Researcher: The target is an LpdD-like chaperone-like domain-containing protein from Bacillota, possibly just one domain of it, and the binder is an 85-residue minibinder.

Target: MKEISLNVGEGKYQVFLHALFCGKDVSICIFGGDVPHIGAVAVAVPRKSLTGDGSNSASASVICITGHKEDEMARNIALKFSSKFMCNITVSAGVHIDDAKKKDIEVLGRNIKKIIKSFEDKISESLNEH

Starting binder: QEFSPEEHAELIEITIEEIPFIAKVFIDDMLDLDLQLKSGSASPEYVEAEKARVRARFRRQLKGLLESLASLVEAYDEAAAKANQ

What is the site like?

Modeller: One target helix presents Glu72, Arg75, Asn76, Leu79 and Lys80, and another presents Glu106, Val107, Arg110, Asn111, Lys113, Lys114 and Lys117. Arg47 and the loop holding Ser49, Leu50 and Thr51 also contribute. The binder meets this largely basic surface with two helices and its N-terminal loop. All structures and binding effects here are evaluated by computer, not measured.

Researcher: I'll call the best design so far the parent. Give a verdict on R53E with R57S: tighter, looser or the same?

Modeller: Tighter, by prediction. In the binder's second helix, Arg57 lay against the target's Arg75, positive beside positive, whereas Ser57 hydrogen-bonds to the target's Glu72. Relieving that repulsion probably helps. Position 53 has no lasting contact either way, though its charge reversal could contribute. This mutant becomes the parent.

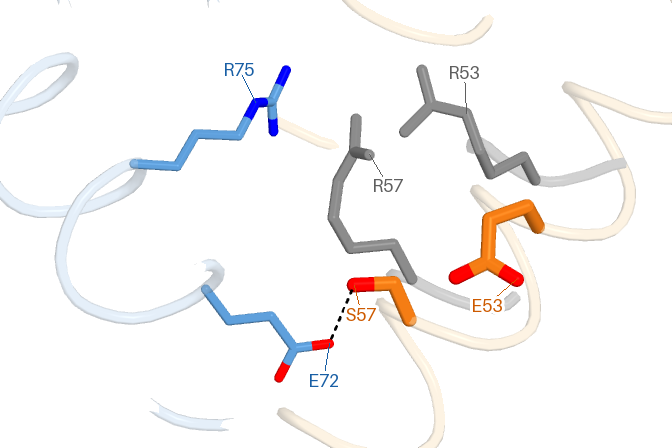
R57S and R53E near the target's Glu72 and Arg75, with old side chains gray, new ones orange and target residues blue. These views use one predicted model apiece and draw its polar contacts as dashes; the text follows the consensus of the predictions, so the two can differ.

Researcher: True or false: S57R with Q61E would outperform the parent.

Modeller: False, it is predicted to underperform. The binder's Glu61 keeps the hydrogen bond to the target's Asn76 and adds a salt bridge to Arg75. But the restored Arg57 crowds Arg75 again and gives up the bond to Glu72, which may outweigh that gain. The parent stays.

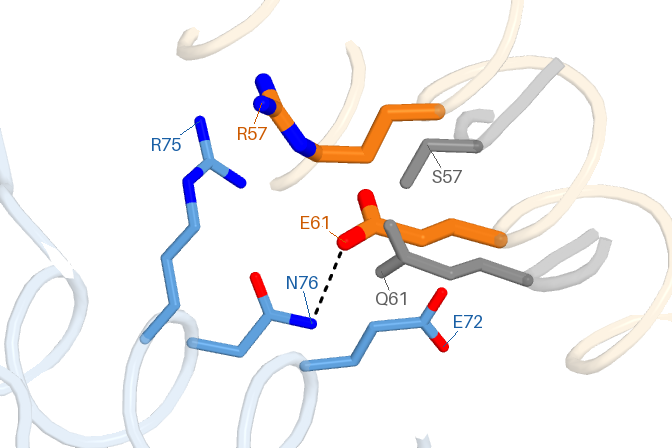
Q61E and S57R with the target's Glu72, Arg75 and Asn76.

Researcher: What is the expected outcome of Q1Y with S57Y?

Modeller: Likely much impaired. The binder's N-terminal Gln1 hydrogen-bonded to the target's Asn111 and Glu10 backbone and touched Val107; Tyr1 finds no stable hold. Tyr57 does lie against the target's Glu72 and Arg75 and bonds to Asp71, so the lost terminal grip is one suspect, though the ring may also fit poorly.

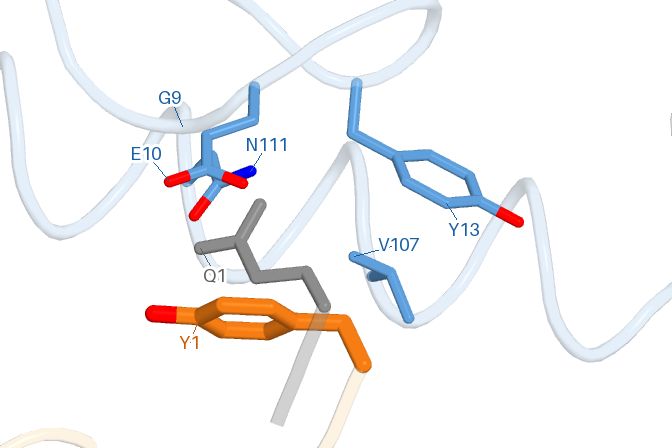
Q1Y with the target's Glu10, Val107 and Asn111.

Researcher: Would I regret ordering L11K with D28Y?

Modeller: Probably; predicted binding gets far worse, and the mutant has no reliable placement on the target. Both positions are in the binder's first helix. Leu11 rested against the target's Arg110, Lys113 and Lys114, where lysine could be repelled. Asp28 hydrogen-bonded to the target's Ser49, Ser57 and Leu50 backbone, an arrangement a bulky ring might disrupt.

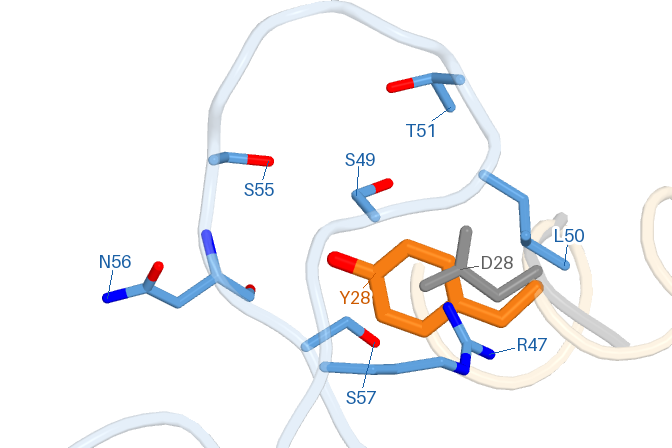
D28Y laid onto the parent's pose, near the target's Ser49, Leu50 and Ser57.

Researcher: Where does K24Q with L35I land relative to the parent?

Modeller: On par in the predictions, so the parent stays. The binder's Lys24 hydrogen-bonded to the target's Ser55 and Asn56 backbone, while Gln24 only grazes Thr51. Ile35 covers the target's Leu50 as Leu35 did. Those lysine bonds seem dispensable, as exposed ones often are when water competes.

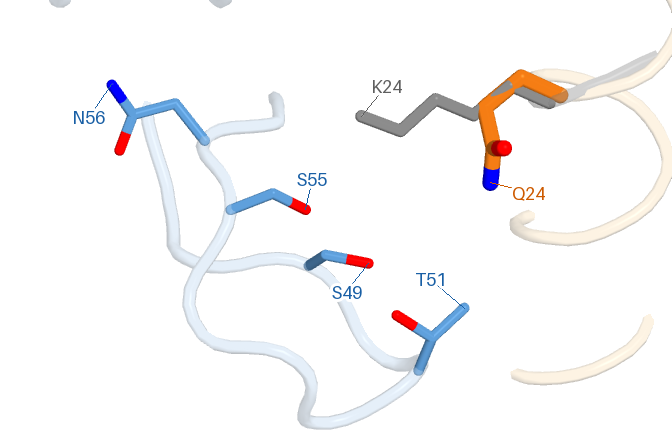
K24Q with the target's Thr51, Ser55 and Asn56.

Researcher: Your verdict on F21L with D32K?

Modeller: Predicted to be far looser. The binder's Phe21 spread across the target's Asn76, Leu79 and Lys80, and the smaller leucine reaches only Lys80. Asp32 sat against the target's Leu50; Lys32 hardly meets it and brings positive charge near Arg47. Either change could be responsible.

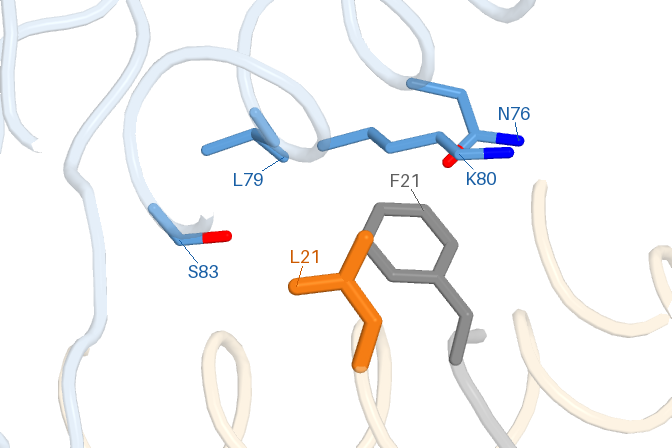
F21L with the target's Asn76, Leu79 and Lys80.

Researcher: True or false: Q1S with L11E would beat the parent.

Modeller: False, it is predicted to fall far short. The binder's Glu11 forms salt bridges with the target's Arg110 and Lys114 but leaves Lys113, and the binder's Glu7 and Glu18 lose their own bridges. Ser1 keeps none of glutamine's contacts. Arginine and lysine have long hydrocarbon stems, and covering those with leucine may be worth more than pairing their charges.

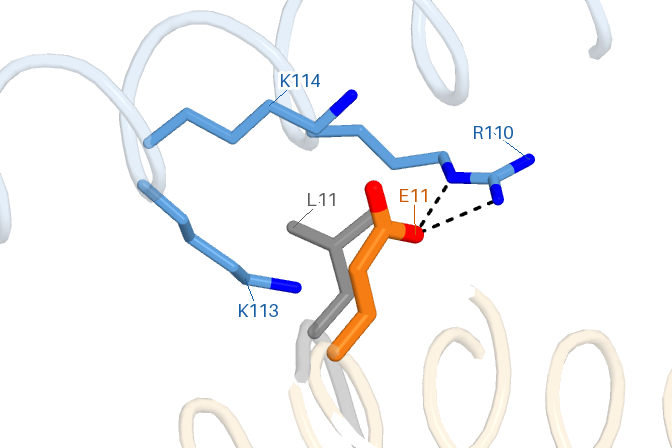
L11E with the target's Arg110, Lys113 and Lys114.

Researcher: What should I expect from V25A with L72V?

Modeller: Likely a large loss of binding. The binder's Val25 nestled against the target's Leu79, which alanine scarcely reaches. Leu72, in the binder's second helix, leaned on the target's Arg110, and valine loses that contact. Both substitutions shorten hydrophobic side chains, plausibly leaving gaps.

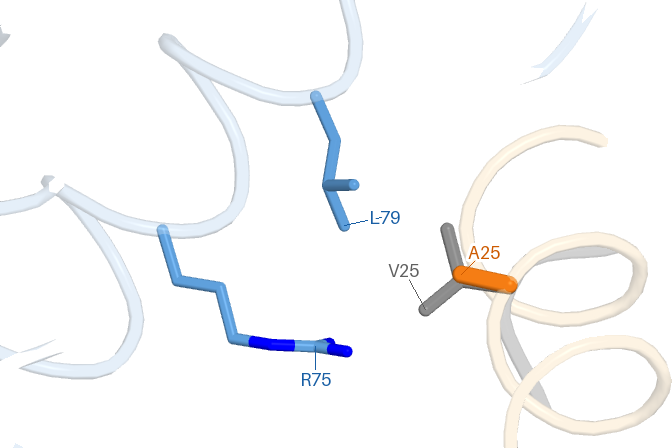
V25A with the target's Arg75 and Leu79.

Researcher: Is Q1L with I27V an order I'd regret?

Modeller: Probably; binding is predicted to get worse. The binder's Leu1 settles against the target's Tyr13 but cannot make glutamine's side-chain hydrogen bonds, and the links to Glu10 and Asn111 go. Position 27 just brushes the target's Thr51 either way, so position 1 is the likelier cause.

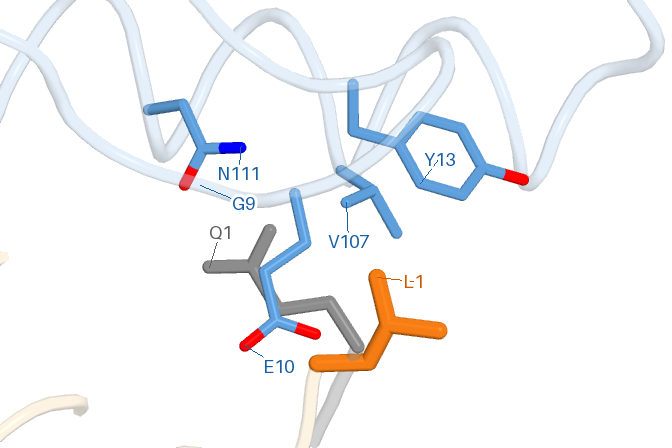
Q1L with the target's Glu10, Tyr13 and Asn111.

Researcher: Where does L11E with Q61R land?

Modeller: Far below the parent, by prediction. The binder's Glu11 pairs with the target's Arg110 but abandons Lys113 and Lys114, and neighbouring Ile14 comes away too. Arg61 touches the target's Asn76 without glutamine's hydrogen bond, loses Glu72, and adds positive charge to a basic region. Both could hurt.

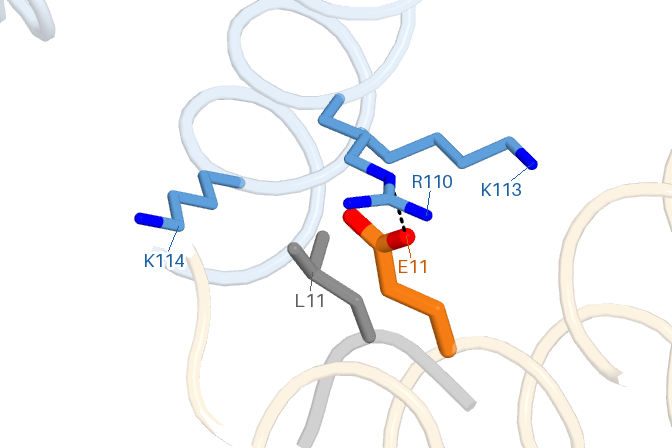
L11E beside the target's Arg110, Lys113 and Lys114.

Researcher: Tighter, looser or the same for L31E with L65F?

Modeller: Much looser, as modelled. The binder's Leu31 covered the target's Leu50 and Thr51; glutamate keeps only Thr51, probably because a charge is a poor partner for leucine. The binder's Leu65 only skimmed the target's Lys113 and Phe65 has no lasting contact, so interface contacts say little about its part.

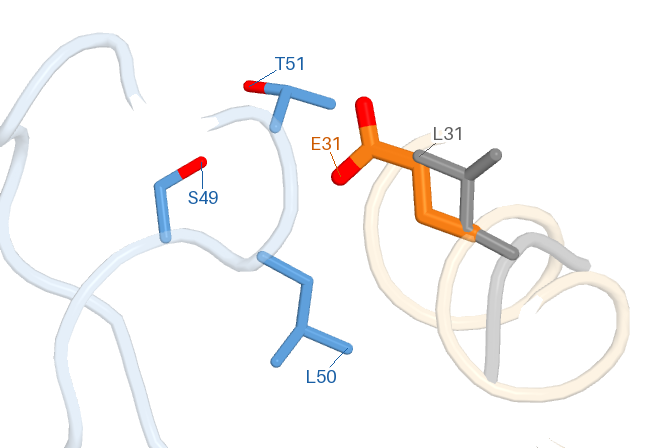
L31E with the target's Ser49, Leu50 and Thr51.

Researcher: True or false: D28S with L72M would outperform the parent.

Modeller: False, they are predicted to tie, and the parent stays. The binder's Ser28 trades aspartate's hydrogen bonds around the target's Ser49 for a bond to Arg47, which the binder's Asp32 now also pairs with. Met72 shifts from the target's Arg110 to Lys113. The new contacts may offset the old.

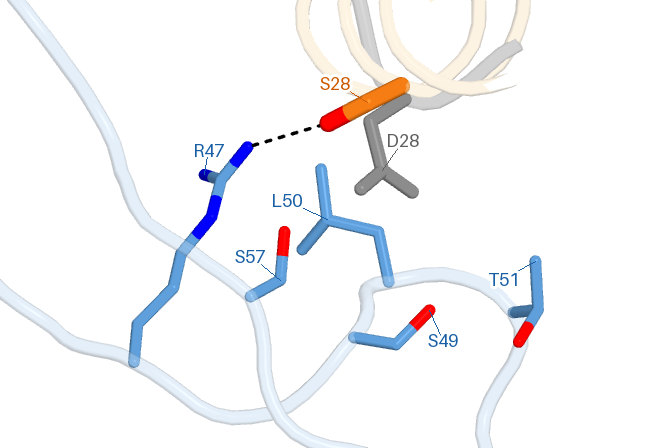
D28S with the target's Arg47, Ser49, Leu50 and Ser57.

Researcher: What is the expected outcome of H8L with D28E?

Modeller: Likely improved. One carbon longer than aspartate, the binder's Glu28 forms a salt bridge with the target's Arg47 while still hydrogen-bonding to Ser49 and the Leu50 backbone, though no longer to Ser57. Position 8 only grazes the target's Arg110 before and after. Glutamate's reach is the more visible explanation, but leucine could help by favoring the helix. This mutant is the new parent.

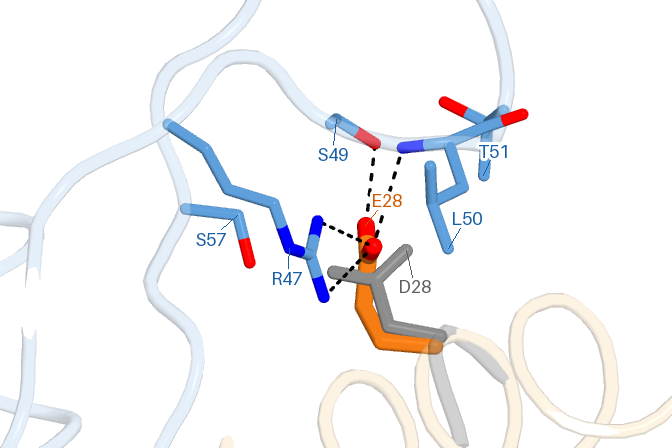
D28E with the target's Arg47, Ser49, Leu50 and Ser57.

Researcher: Would I regret E7L with L72F?

Modeller: Probably; predicted binding weakens. The binder's Leu7 still touches the target's Lys114 but forfeits glutamate's salt bridge. Phe72 spans the target's Arg110 and Lys113, more than leucine did, yet the binder's Gln1 loses its hydrogen bonds. The wider contact apparently doesn't repay those polar losses.

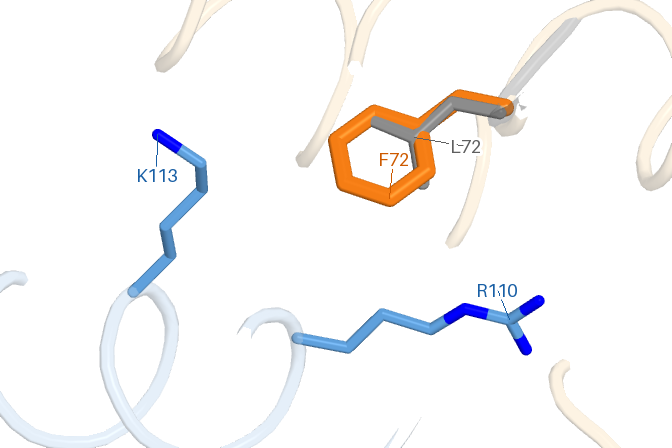
L72F with the target's Arg110 and Lys113.

Researcher: Where does L11D with Q61R stand against this parent?

Modeller: Far below it in the predictions. The binder's short Asp11 hardly reaches the target's Arg110 and Lys114, and Arg61 only brushes Asn76, losing the hydrogen bond. Charged replacements for Leu11 have consistently fared badly, which suggests a hydrophobic requirement, although each came with another substitution.

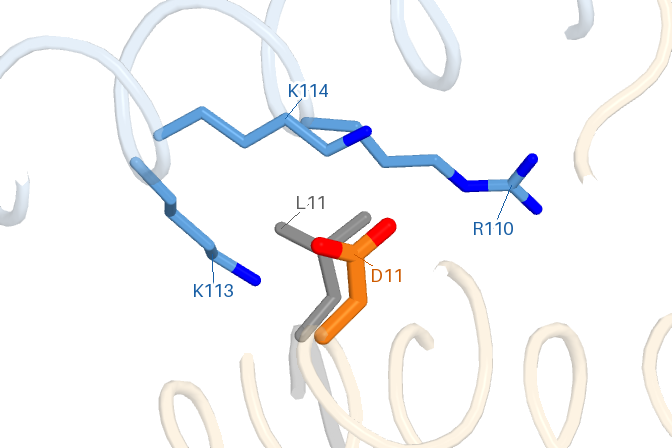
L11D with the target's Arg110, Lys113 and Lys114.

Researcher: And the verdict on Q1N with K24E?

Modeller: Predicted to be the same, so the parent stays. The binder's Asn1 gives up the target's Asn111 but keeps the Glu10 backbone bond and Val107 contact, and adds Tyr13. An amide seems to suit this spot. Glu24 drops the bond to the target's Ser55, again suggesting that Lys24 matters little.

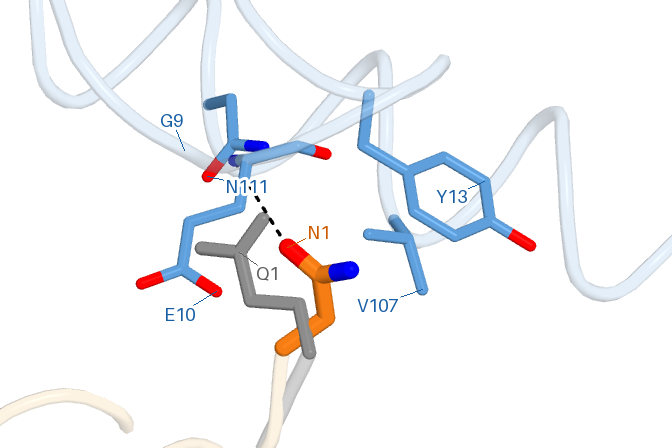
Q1N with the target's Glu10, Tyr13, Val107 and Asn111.

Researcher: True or false: K24Q with E28Y would beat the parent.

Modeller: False, it is expected to underperform. The binder's Tyr28 bonds to the target's Ser49 and lies against Thr51 and Ser57, but loses the Arg47 salt bridge and the Leu50 backbone bond. Gln24 has no stable contact. Since K24Q appeared in an earlier tie, tyrosine is the likelier culprit.

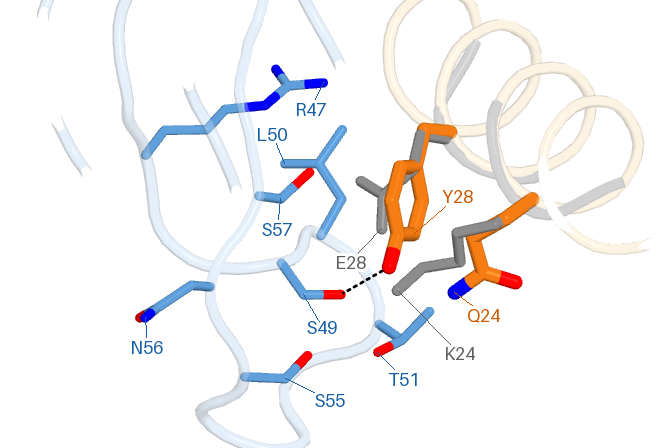
E28Y and K24Q with the target's Arg47, Ser49, Thr51 and Ser55.

Researcher: What do you expect of E18W with Q61V?

Modeller: Likely comparable, leaving the parent in place. The binder's Glu18 had a salt bridge with the target's Lys113; Trp18 instead lies across Asn76 and Lys80. Val61 stays against the target's Glu72 but cannot hydrogen-bond to Asn76. The added aromatic contact may balance the lost polar ones.

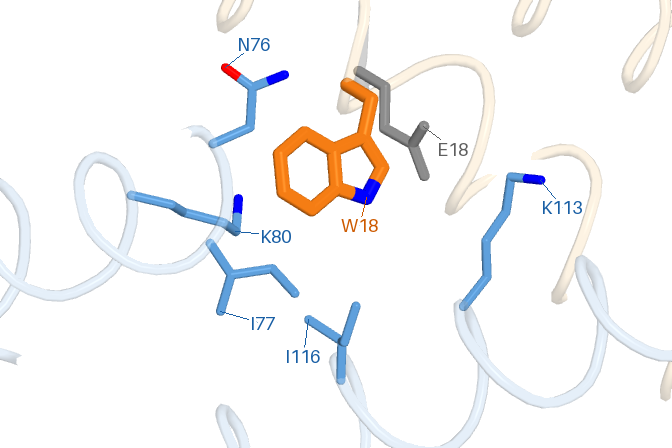
E18W with the target's Asn76, Lys80 and Lys113.

Researcher: Which design comes out best overall?

Modeller: The one carrying H8L, D28E, R53E and R57S. It is predicted to bind far better than the start, with a confidently modelled interface.

Final binder: QEFSPEELAELIEITIEEIPFIAKVFIEDMLDLDLQLKSGSASPEYVEAEKAEVRASFRRQLKGLLESLASLVEAYDEAAAKANQ

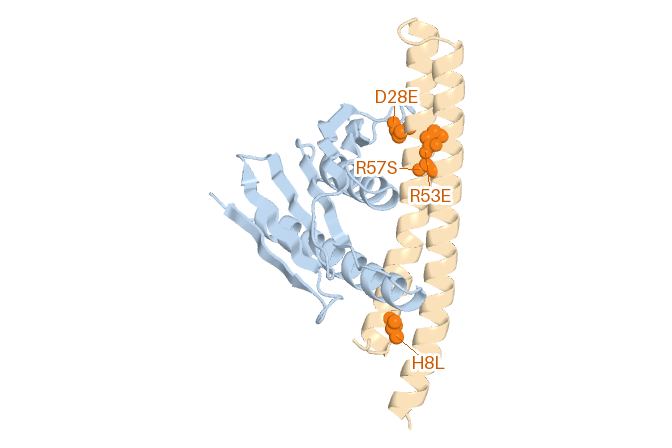
The final complex, with the target pale blue, the binder pale orange and side chains that differ from the start as orange spheres.

Researcher: So what does this target want from a binder?

Modeller: Substitutions came in pairs, so individual roles are inferred. The predictions favor a hydrophobic stripe along the binder's first helix: Leu11 and Ile14 against the basic stems around the target's Lys113, Phe21 and Val25 over its Leu79, and Leu31 and Leu35 on its Leu50. Binder position 72 seems to suit leucine or methionine.

Around that stripe, they favor binder acids that reach target bases: Glu28 to Arg47, Asp29 to Arg75 and Glu7 to Lys114. They also favor an amide at binder position 1 and a small polar residue at 57, facing the target's Glu72. Binder positions 18 and 24 look more forgiving.

The predictions argue against charges at binder positions 11 and 31, smaller side chains at 21 and 25, tyrosine at 28, and arginine at 57 or 61. Basic as this surface is, acids appear most useful beside the hydrophobic contacts, leaving those intact.